The target was a DUF86 domain-containing protein from Chloroflexota.

Target sequence: MARETHYDLYLDAVDRLNSIIEDIRIKCAKKELDFNSKVPPKTIEVAEMLVATGLPHQINNFASTLETLYGNDIQLNN

Starting nanobody, numbered sequentially along the chain: EVQLVESGGGLVQPGGSLTLSCAASGFPIRYYVLAWYRQAPGKKRELVAYIGVFWSTDYMKSVKGRFTISRDNAKNSVYLQMNSLRAEDTAVYYCAARKPANGIEYWGQGTLVTVSS

The two are predicted to dock like this:
């Protein structure tokens, strides 16, 4: 099966970004924090726009940015 | 075979509630923007609500606060909770799916909602 690699990379990037966003939602729920007050709705709109680009590198860069900003913050300050 | 199948329509009194369901088969909805459209007799089909890949939502102004779109990727389904129904909500409701940045790729066949005394 030749060269489905770019589409596979795109799907993997979308799945990764989704997993990171859902992990943040779970952390917020556990701390009884409002997701939208911690992650502005505009941030999710950017994620939707980046998926529309179809470019795995851009999606993964954004996923890494979110992971850096929220993924290591075990407290998600009140 | 790709299909979107709507259900949950019916006759309801003003002020009542209905939940519309749309079951997708033949493709995973995970990577799709999902939407509900409606068409009343003699009118153009209009977008009611959509929900993005990351659950970003938007609604037409006349239904905001009354209708809620949701998706369940594990069940490959999208829903429309309709509360405080009014006579002007009477229409055939259609489920639709598109990839981001594309036009509508799949349409359902529709389910009739009638709001009448």
């Amino acid at each position: 099966m030749a060269r489905e690699t770019h589409y596979d990379l795109y799907l993997d990037a979308v799945d990764r970004l989704n997993s990171i966003i859902e992990d943040i939602r779970i952390k917020c729920a556990k701390k009884e924090l409002d997701f939208n007050s911690k992650v502005p709705p505009k941030t999710i709109e950017v994620a939707e726009m980046l998926v529309a680009t179809g470019l795995p590198h851009q999606i993964n860069n954004f996923a890494s940015t979110l992971e850096t900003l929220y993924g290591n913050d075990i407290q998600l300050n009140n | 075979e790709v299909q979107l199948v709507e259900s949950g329509g019916g006759l309801v009194q003003p002020g009542g509630s209905l939940t519309l369901s749309c079951a997708a088969s033949g493709f995973p909805i995970r990577y799709y923007v999902l939407a509900w459209y409606r068409q009343a007799p003699g009118k153009k089909r209009e977008l009611v609500a959509y929900i993005g890949v990351f659950w970003s939502t938007d609604y037409m102004k006349s239904v905001k606060g009354r209708f809620t779109i949701s998706r369940d990727n594990a069940k490959n389904s999208v829903y429309l909770q309709m509360n405080s129904l009014r006579a002007e909500d009477t229409a055939v409701y259609y489920c639709a799916a598109r990839k981001p940045a594309n036009g509508i790729e799949y349409w359902g066949q529709g389910t009739l909602v009638t709001v009448s005394s």

All structures and binding outcomes here were predicted by computer, and none was measured.

The first trial, F54K, was predicted to be very harmful. In the starting design, Phe54 of the binder's CDR2 loop lay against target Leu17, Asn18, Ile21, Ala47, Glu48 and Val51, and its backbone hydrogen-bonded to Glu48. The lysine variant could not be placed reliably, probably because a flexible, charged side chain suited this largely nonpolar helical surface poorly. The starting sequence remained the working design.

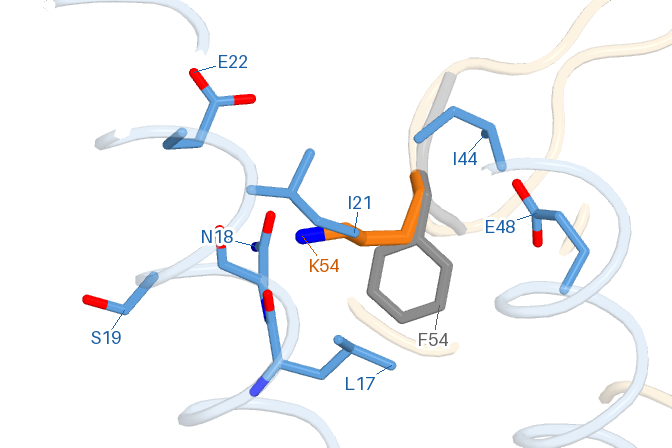
F54K overlaid on the earlier pose near target Leu17, Ile21 and Glu48, with the old side chain gray, the new one orange and target residues blue. Only one of the repeated predictions is pictured each time, with dashes for its possible hydrogen bonds; a bond that most other predictions lack is treated as absent in the text.

With G52F and W55I together, computed binding went down sharply. In CDR2, Gly52 had only grazed target Glu48, while Trp55 had rested on target Asn18. No dependable complex emerged. A phenyl ring may have crowded the loop where glycine had fitted, but neither substitution was tested alone, and both were dropped.

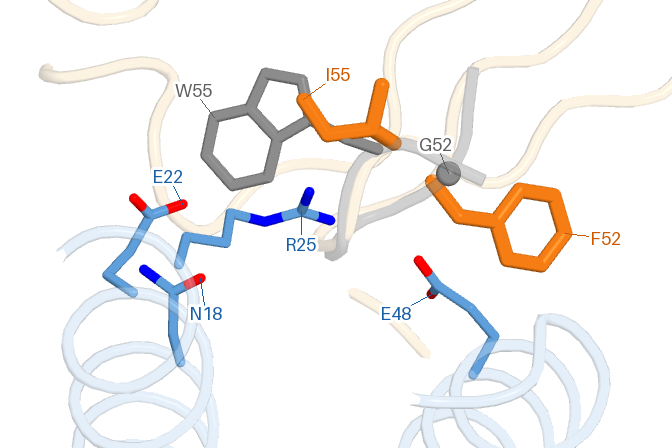
G52F and W55I with target Asn18, Glu22, Arg25 and Glu48.

Y31S, in CDR1, was expected to reduce affinity. The binder's Tyr31 had covered target Leu11, Val14 and Asp15 and formed a hydrogen bond to Asp15. Serine offered a hydroxyl but little nonpolar surface, which may explain why its binding mode was uncertain. Tyrosine stayed.

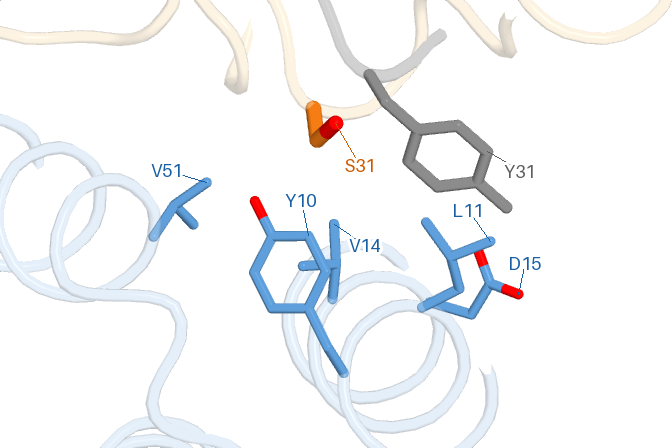
Y31S with target Leu11, Val14 and Asp15.

Y31T left computed binding about the same. Threonine gave up the tyrosine's contacts with target Leu11 and Asp15 and lay against Tyr10, Val14 and Val51. Nearby, binder Arg30, already salt-bridged to Asp15, settled against Leu11 and Asp15, and binder Pro100 reached target Glu48. In exchange, binder Phe54 and Ser56 lost their backbone hydrogen bonds to Glu48, and Ser56 its packing there. Gains and losses apparently balanced, and the working design kept Tyr31.

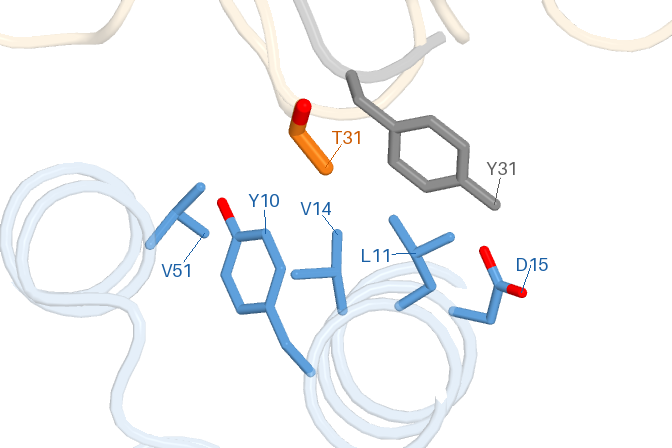
Y31T with target Tyr10, Leu11, Val14, Asp15 and Val51.

A large fall in computed binding followed F54H. Histidine preserved a flat ring, but one smaller and more polar than phenylalanine's, and no convincing pose was found. Aromatic character alone seemed insufficient for the patch around target Leu17, Ile21 and Val51.

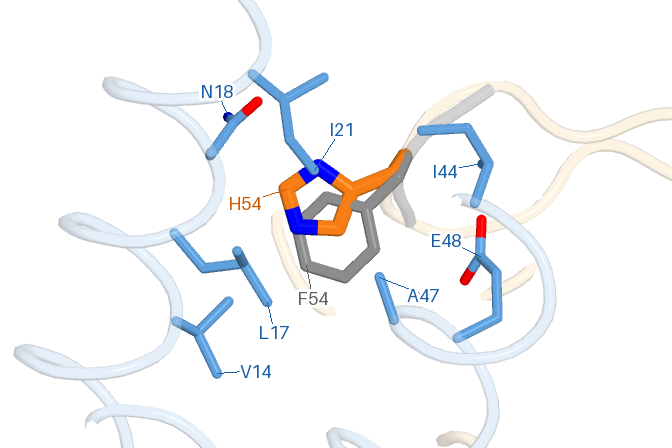
F54H overlaid on the earlier pose near target Leu17, Ile21 and Ala47.

Y31W was predicted to be strongly harmful and was also set aside. Tryptophan lacked the hydroxyl that tyrosine could offer target Asp15, and the variant had no well-defined pose. Since threonine had been tolerated without that hydrogen bond, the bulk of the indole against the target helix was the likelier problem.

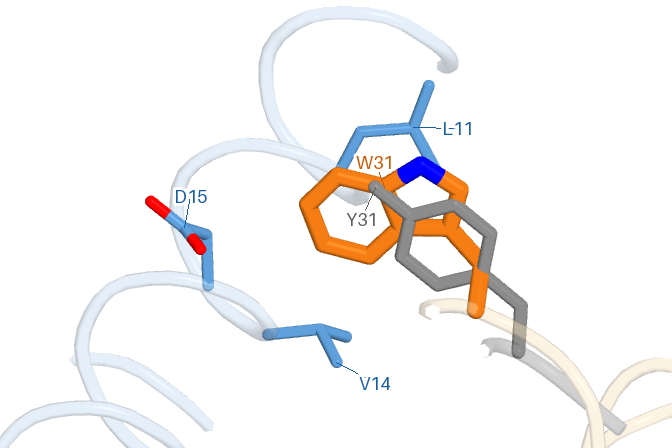
Y31W with target Leu11, Val14 and Asp15.

The pair F54N and P100I was expected to reduce affinity greatly. Asparagine put a small polar amide in place of the binder's phenyl ring, while isoleucine replaced a CDR3 proline that had sat against target Val51 and Ala52. The resulting complex was too uncertain to interpret, and either substitution could have been responsible.

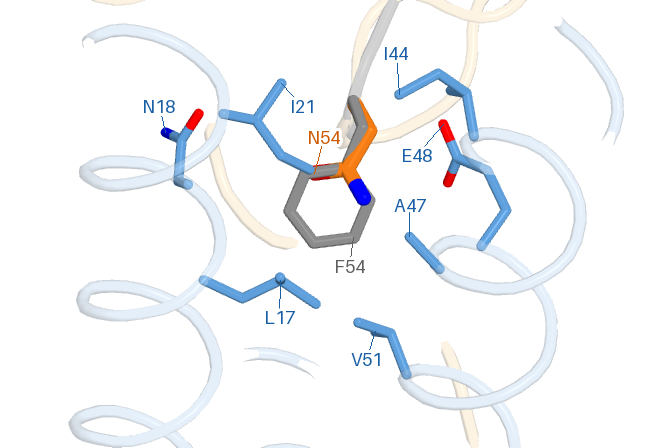
F54N overlaid on the earlier pose near target Leu17, Ile21 and Val51.

Combining F54H with P100L also sent computed binding far down, again without a reliable pose. Histidine alone had already been very damaging in place of the binder's Phe54, so this trial said little about leucine. The working design was still the starting sequence.

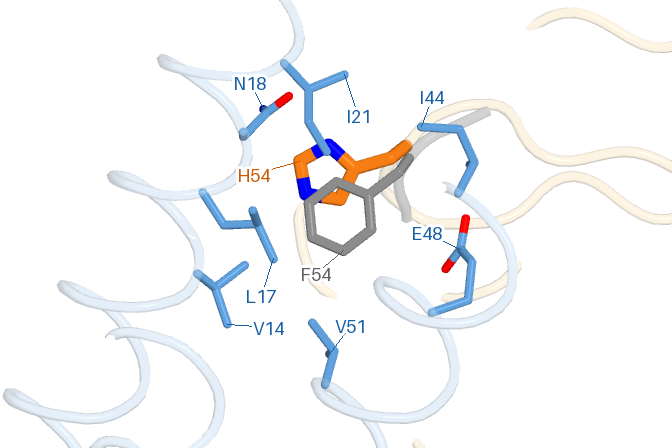
F54H overlaid on the earlier pose near target Ile21, Glu48 and Val51.

W55Y with A101V was expected to enhance affinity greatly. Binder position 55 lost its packing against target Asn18 and gained a backbone hydrogen bond to Glu48, a residue already held by the backbone of binder Val53, Phe54 and Ser56. In CDR3, valine touched target Ala52 as alanine had. Removing the indole may have let CDR2 settle around the carboxylate, and valine may have added nonpolar surface, but their contributions could not be separated. Both entered the working design.

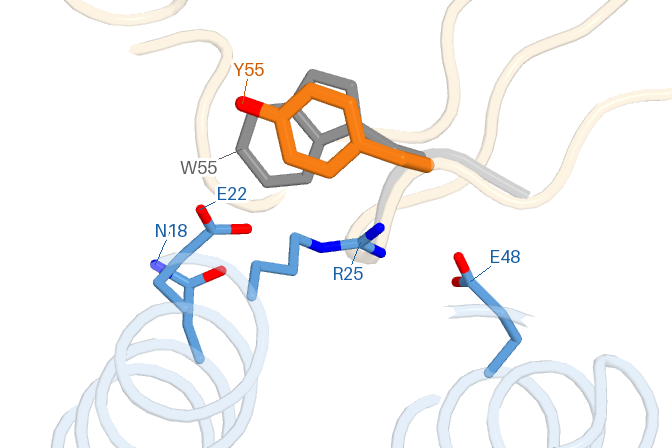
W55Y with target Asn18, Glu22, Arg25 and Glu48.

Against this new working design, Y31K plus S56R was predicted to be very harmful. The pair removed the binder's ring from target Leu11 and Val14 and its small serine from beside Glu48. Although positive charges might seem to complement target Asp15 and Glu48, no trustworthy pose resulted. Lost packing or crowding by the long side chains may have outweighed any attraction.

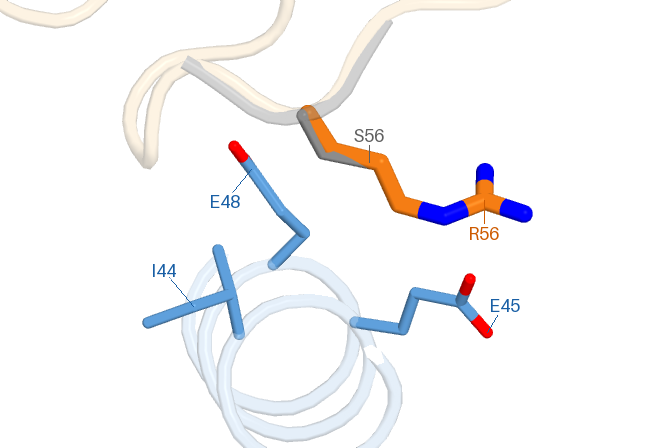
S56R overlaid on the earlier pose near target Ile44, Glu45 and Glu48.

Computed binding dropped steeply with S56N. The binder's serine had nestled against target Glu48 while hydrogen-bonding to it through the backbone. Asparagine, also polar and only modestly larger, left the binder's placement unresolved, suggesting that there was little spare room. Ser56 was retained.

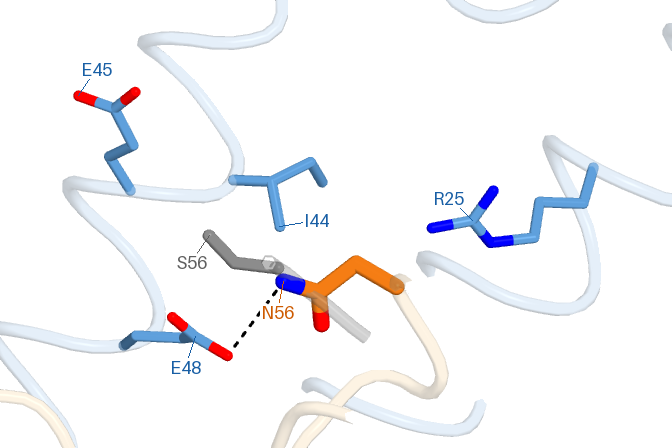
S56N with target Arg25, Ile44, Glu45 and Glu48.

K99F was predicted to be helpful and joined the working design. The CDR3 lysine had made only glancing contact with target Tyr7, whereas phenylalanine lay against both Tyr7 and Tyr10. Binder Val101 also shifted from target Ala52 to Tyr10 and Gly54. An uncharged ring plausibly made a better partner for the tyrosines than a mobile, charged chain had.

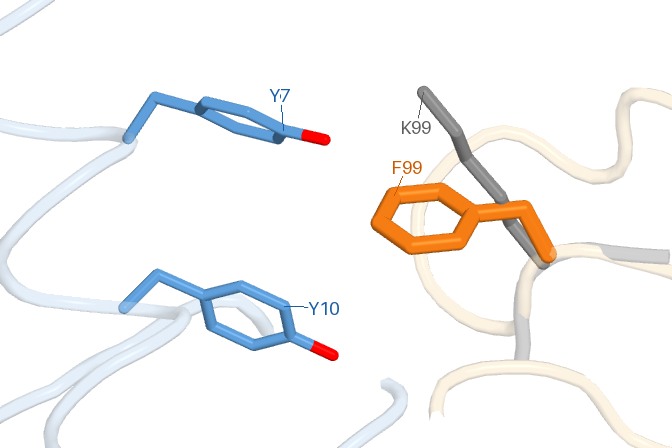
K99F with target Tyr7 and Tyr10.

P100L, now tested alone, was expected to reduce affinity severely and was not kept. The binder's proline had fitted against target Val51 and Ala52, but the leucine variant gave no credible complex. Because leucine is also nonpolar, proline's compact shape or its restraint of the CDR3 backbone was probably what mattered.

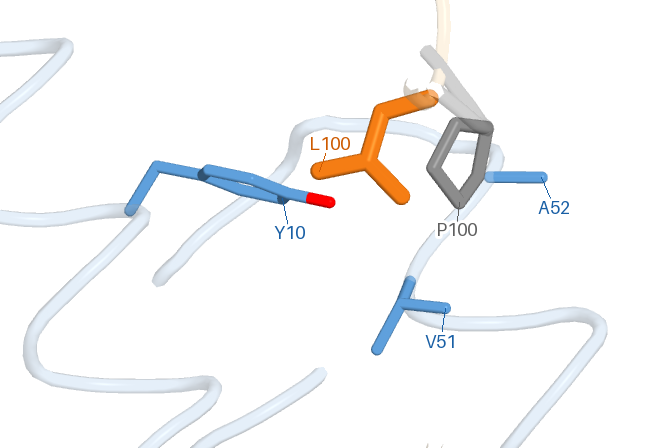
P100L overlaid on the earlier pose near target Tyr10, Val51 and Ala52.

With Y31N, computed binding went down. Asparagine only brushed target Leu11, Val14 and Asp15, and the hydrogen bond to Asp15 was gone. Binder Phe99 gained contact with Leu11, but this apparently did not make up for the missing ring, so Tyr31 stayed.

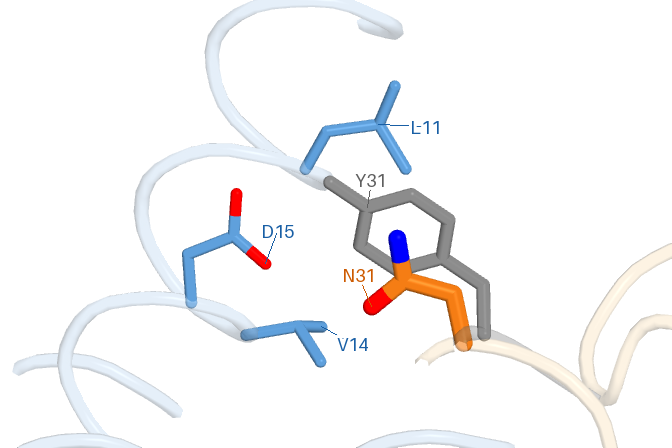
Y31N with target Leu11, Val14 and Asp15.

F54Y was predicted to be highly harmful. In the working design, Phe54 still occupied its original patch, with backbone hydrogen bonds to target Arg25 as well as Glu48. Adding a hydroxyl was enough to leave the pose in doubt, perhaps because it lacked room or a polar partner there. Phenylalanine was kept.

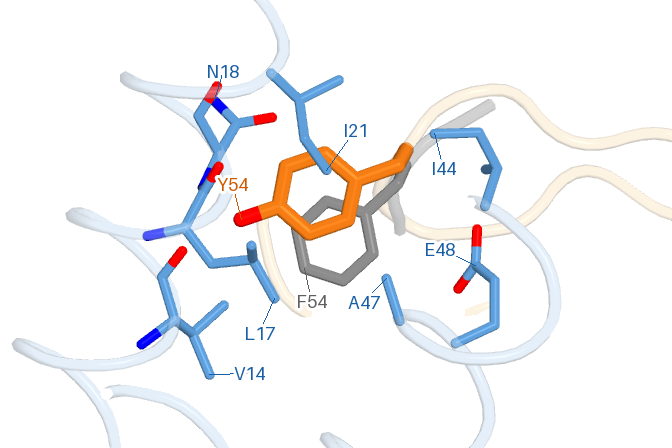
F54Y overlaid on the earlier pose near target Leu17, Ile21 and Ala47.

Computed binding went up with Y55G, which was carried forward. Glycine preserved the backbone hydrogen bond to target Glu48, so that interaction needed no ring. Binder Ser56 exchanged its packing against Glu48 for a further hydrogen bond to it, while binder Pro100 lost contact with target Val51. Glycine's conformational freedom may have helped the loop align its polar groups with the carboxylate.

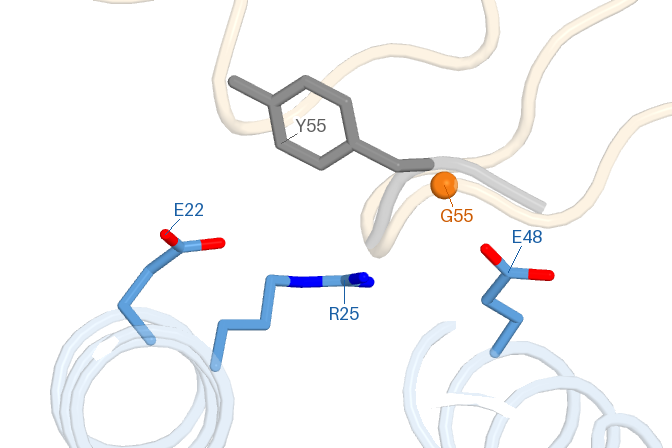
Y55G with target Glu22, Arg25 and Glu48.

The best design of the series differed from the start by W55G, K99F and A101V. Its predicted binding was far better, and its interface was modelled with confidence.

Final sequence: EVQLVESGGGLVQPGGSLTLSCAASGFPIRYYVLAWYRQAPGKKRELVAYIGVFGSTDYMKSVKGRFTISRDNAKNSVYLQMNSLRAEDTAVYYCAARFPVNGIEYWGQGTLVTVSS

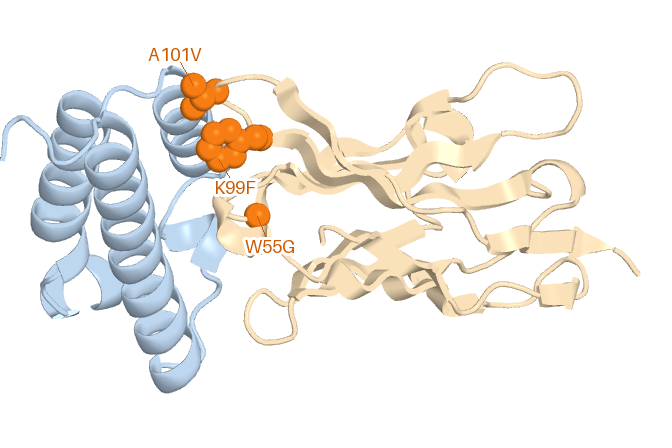
The whole final complex, with the target pale blue, the binder pale orange and side chains that differ from the start as orange spheres.

Overall, the predictions favored a binder with phenylalanine at position 54, seated on the target's nonpolar patch of Leu17, Ile21, Ala47 and Val51. Around it, they favored a CDR2 backbone hydrogen-bonded to target Glu48, with glycine at 55 and serine at 56. In CDR1, Arg30 paired with target Asp15, and position 31 was best served by tyrosine or threonine against target Val14. In CDR3, the preferred arrangement had Phe99 on target Tyr7 and Tyr10 and Pro100 on Ala52, alongside Val101, whose own contribution was never isolated. The changes to avoid were polar or charged replacements at 54, even tyrosine; serine, asparagine or tryptophan at 31; a larger side chain such as asparagine at 56; and leucine in place of Pro100.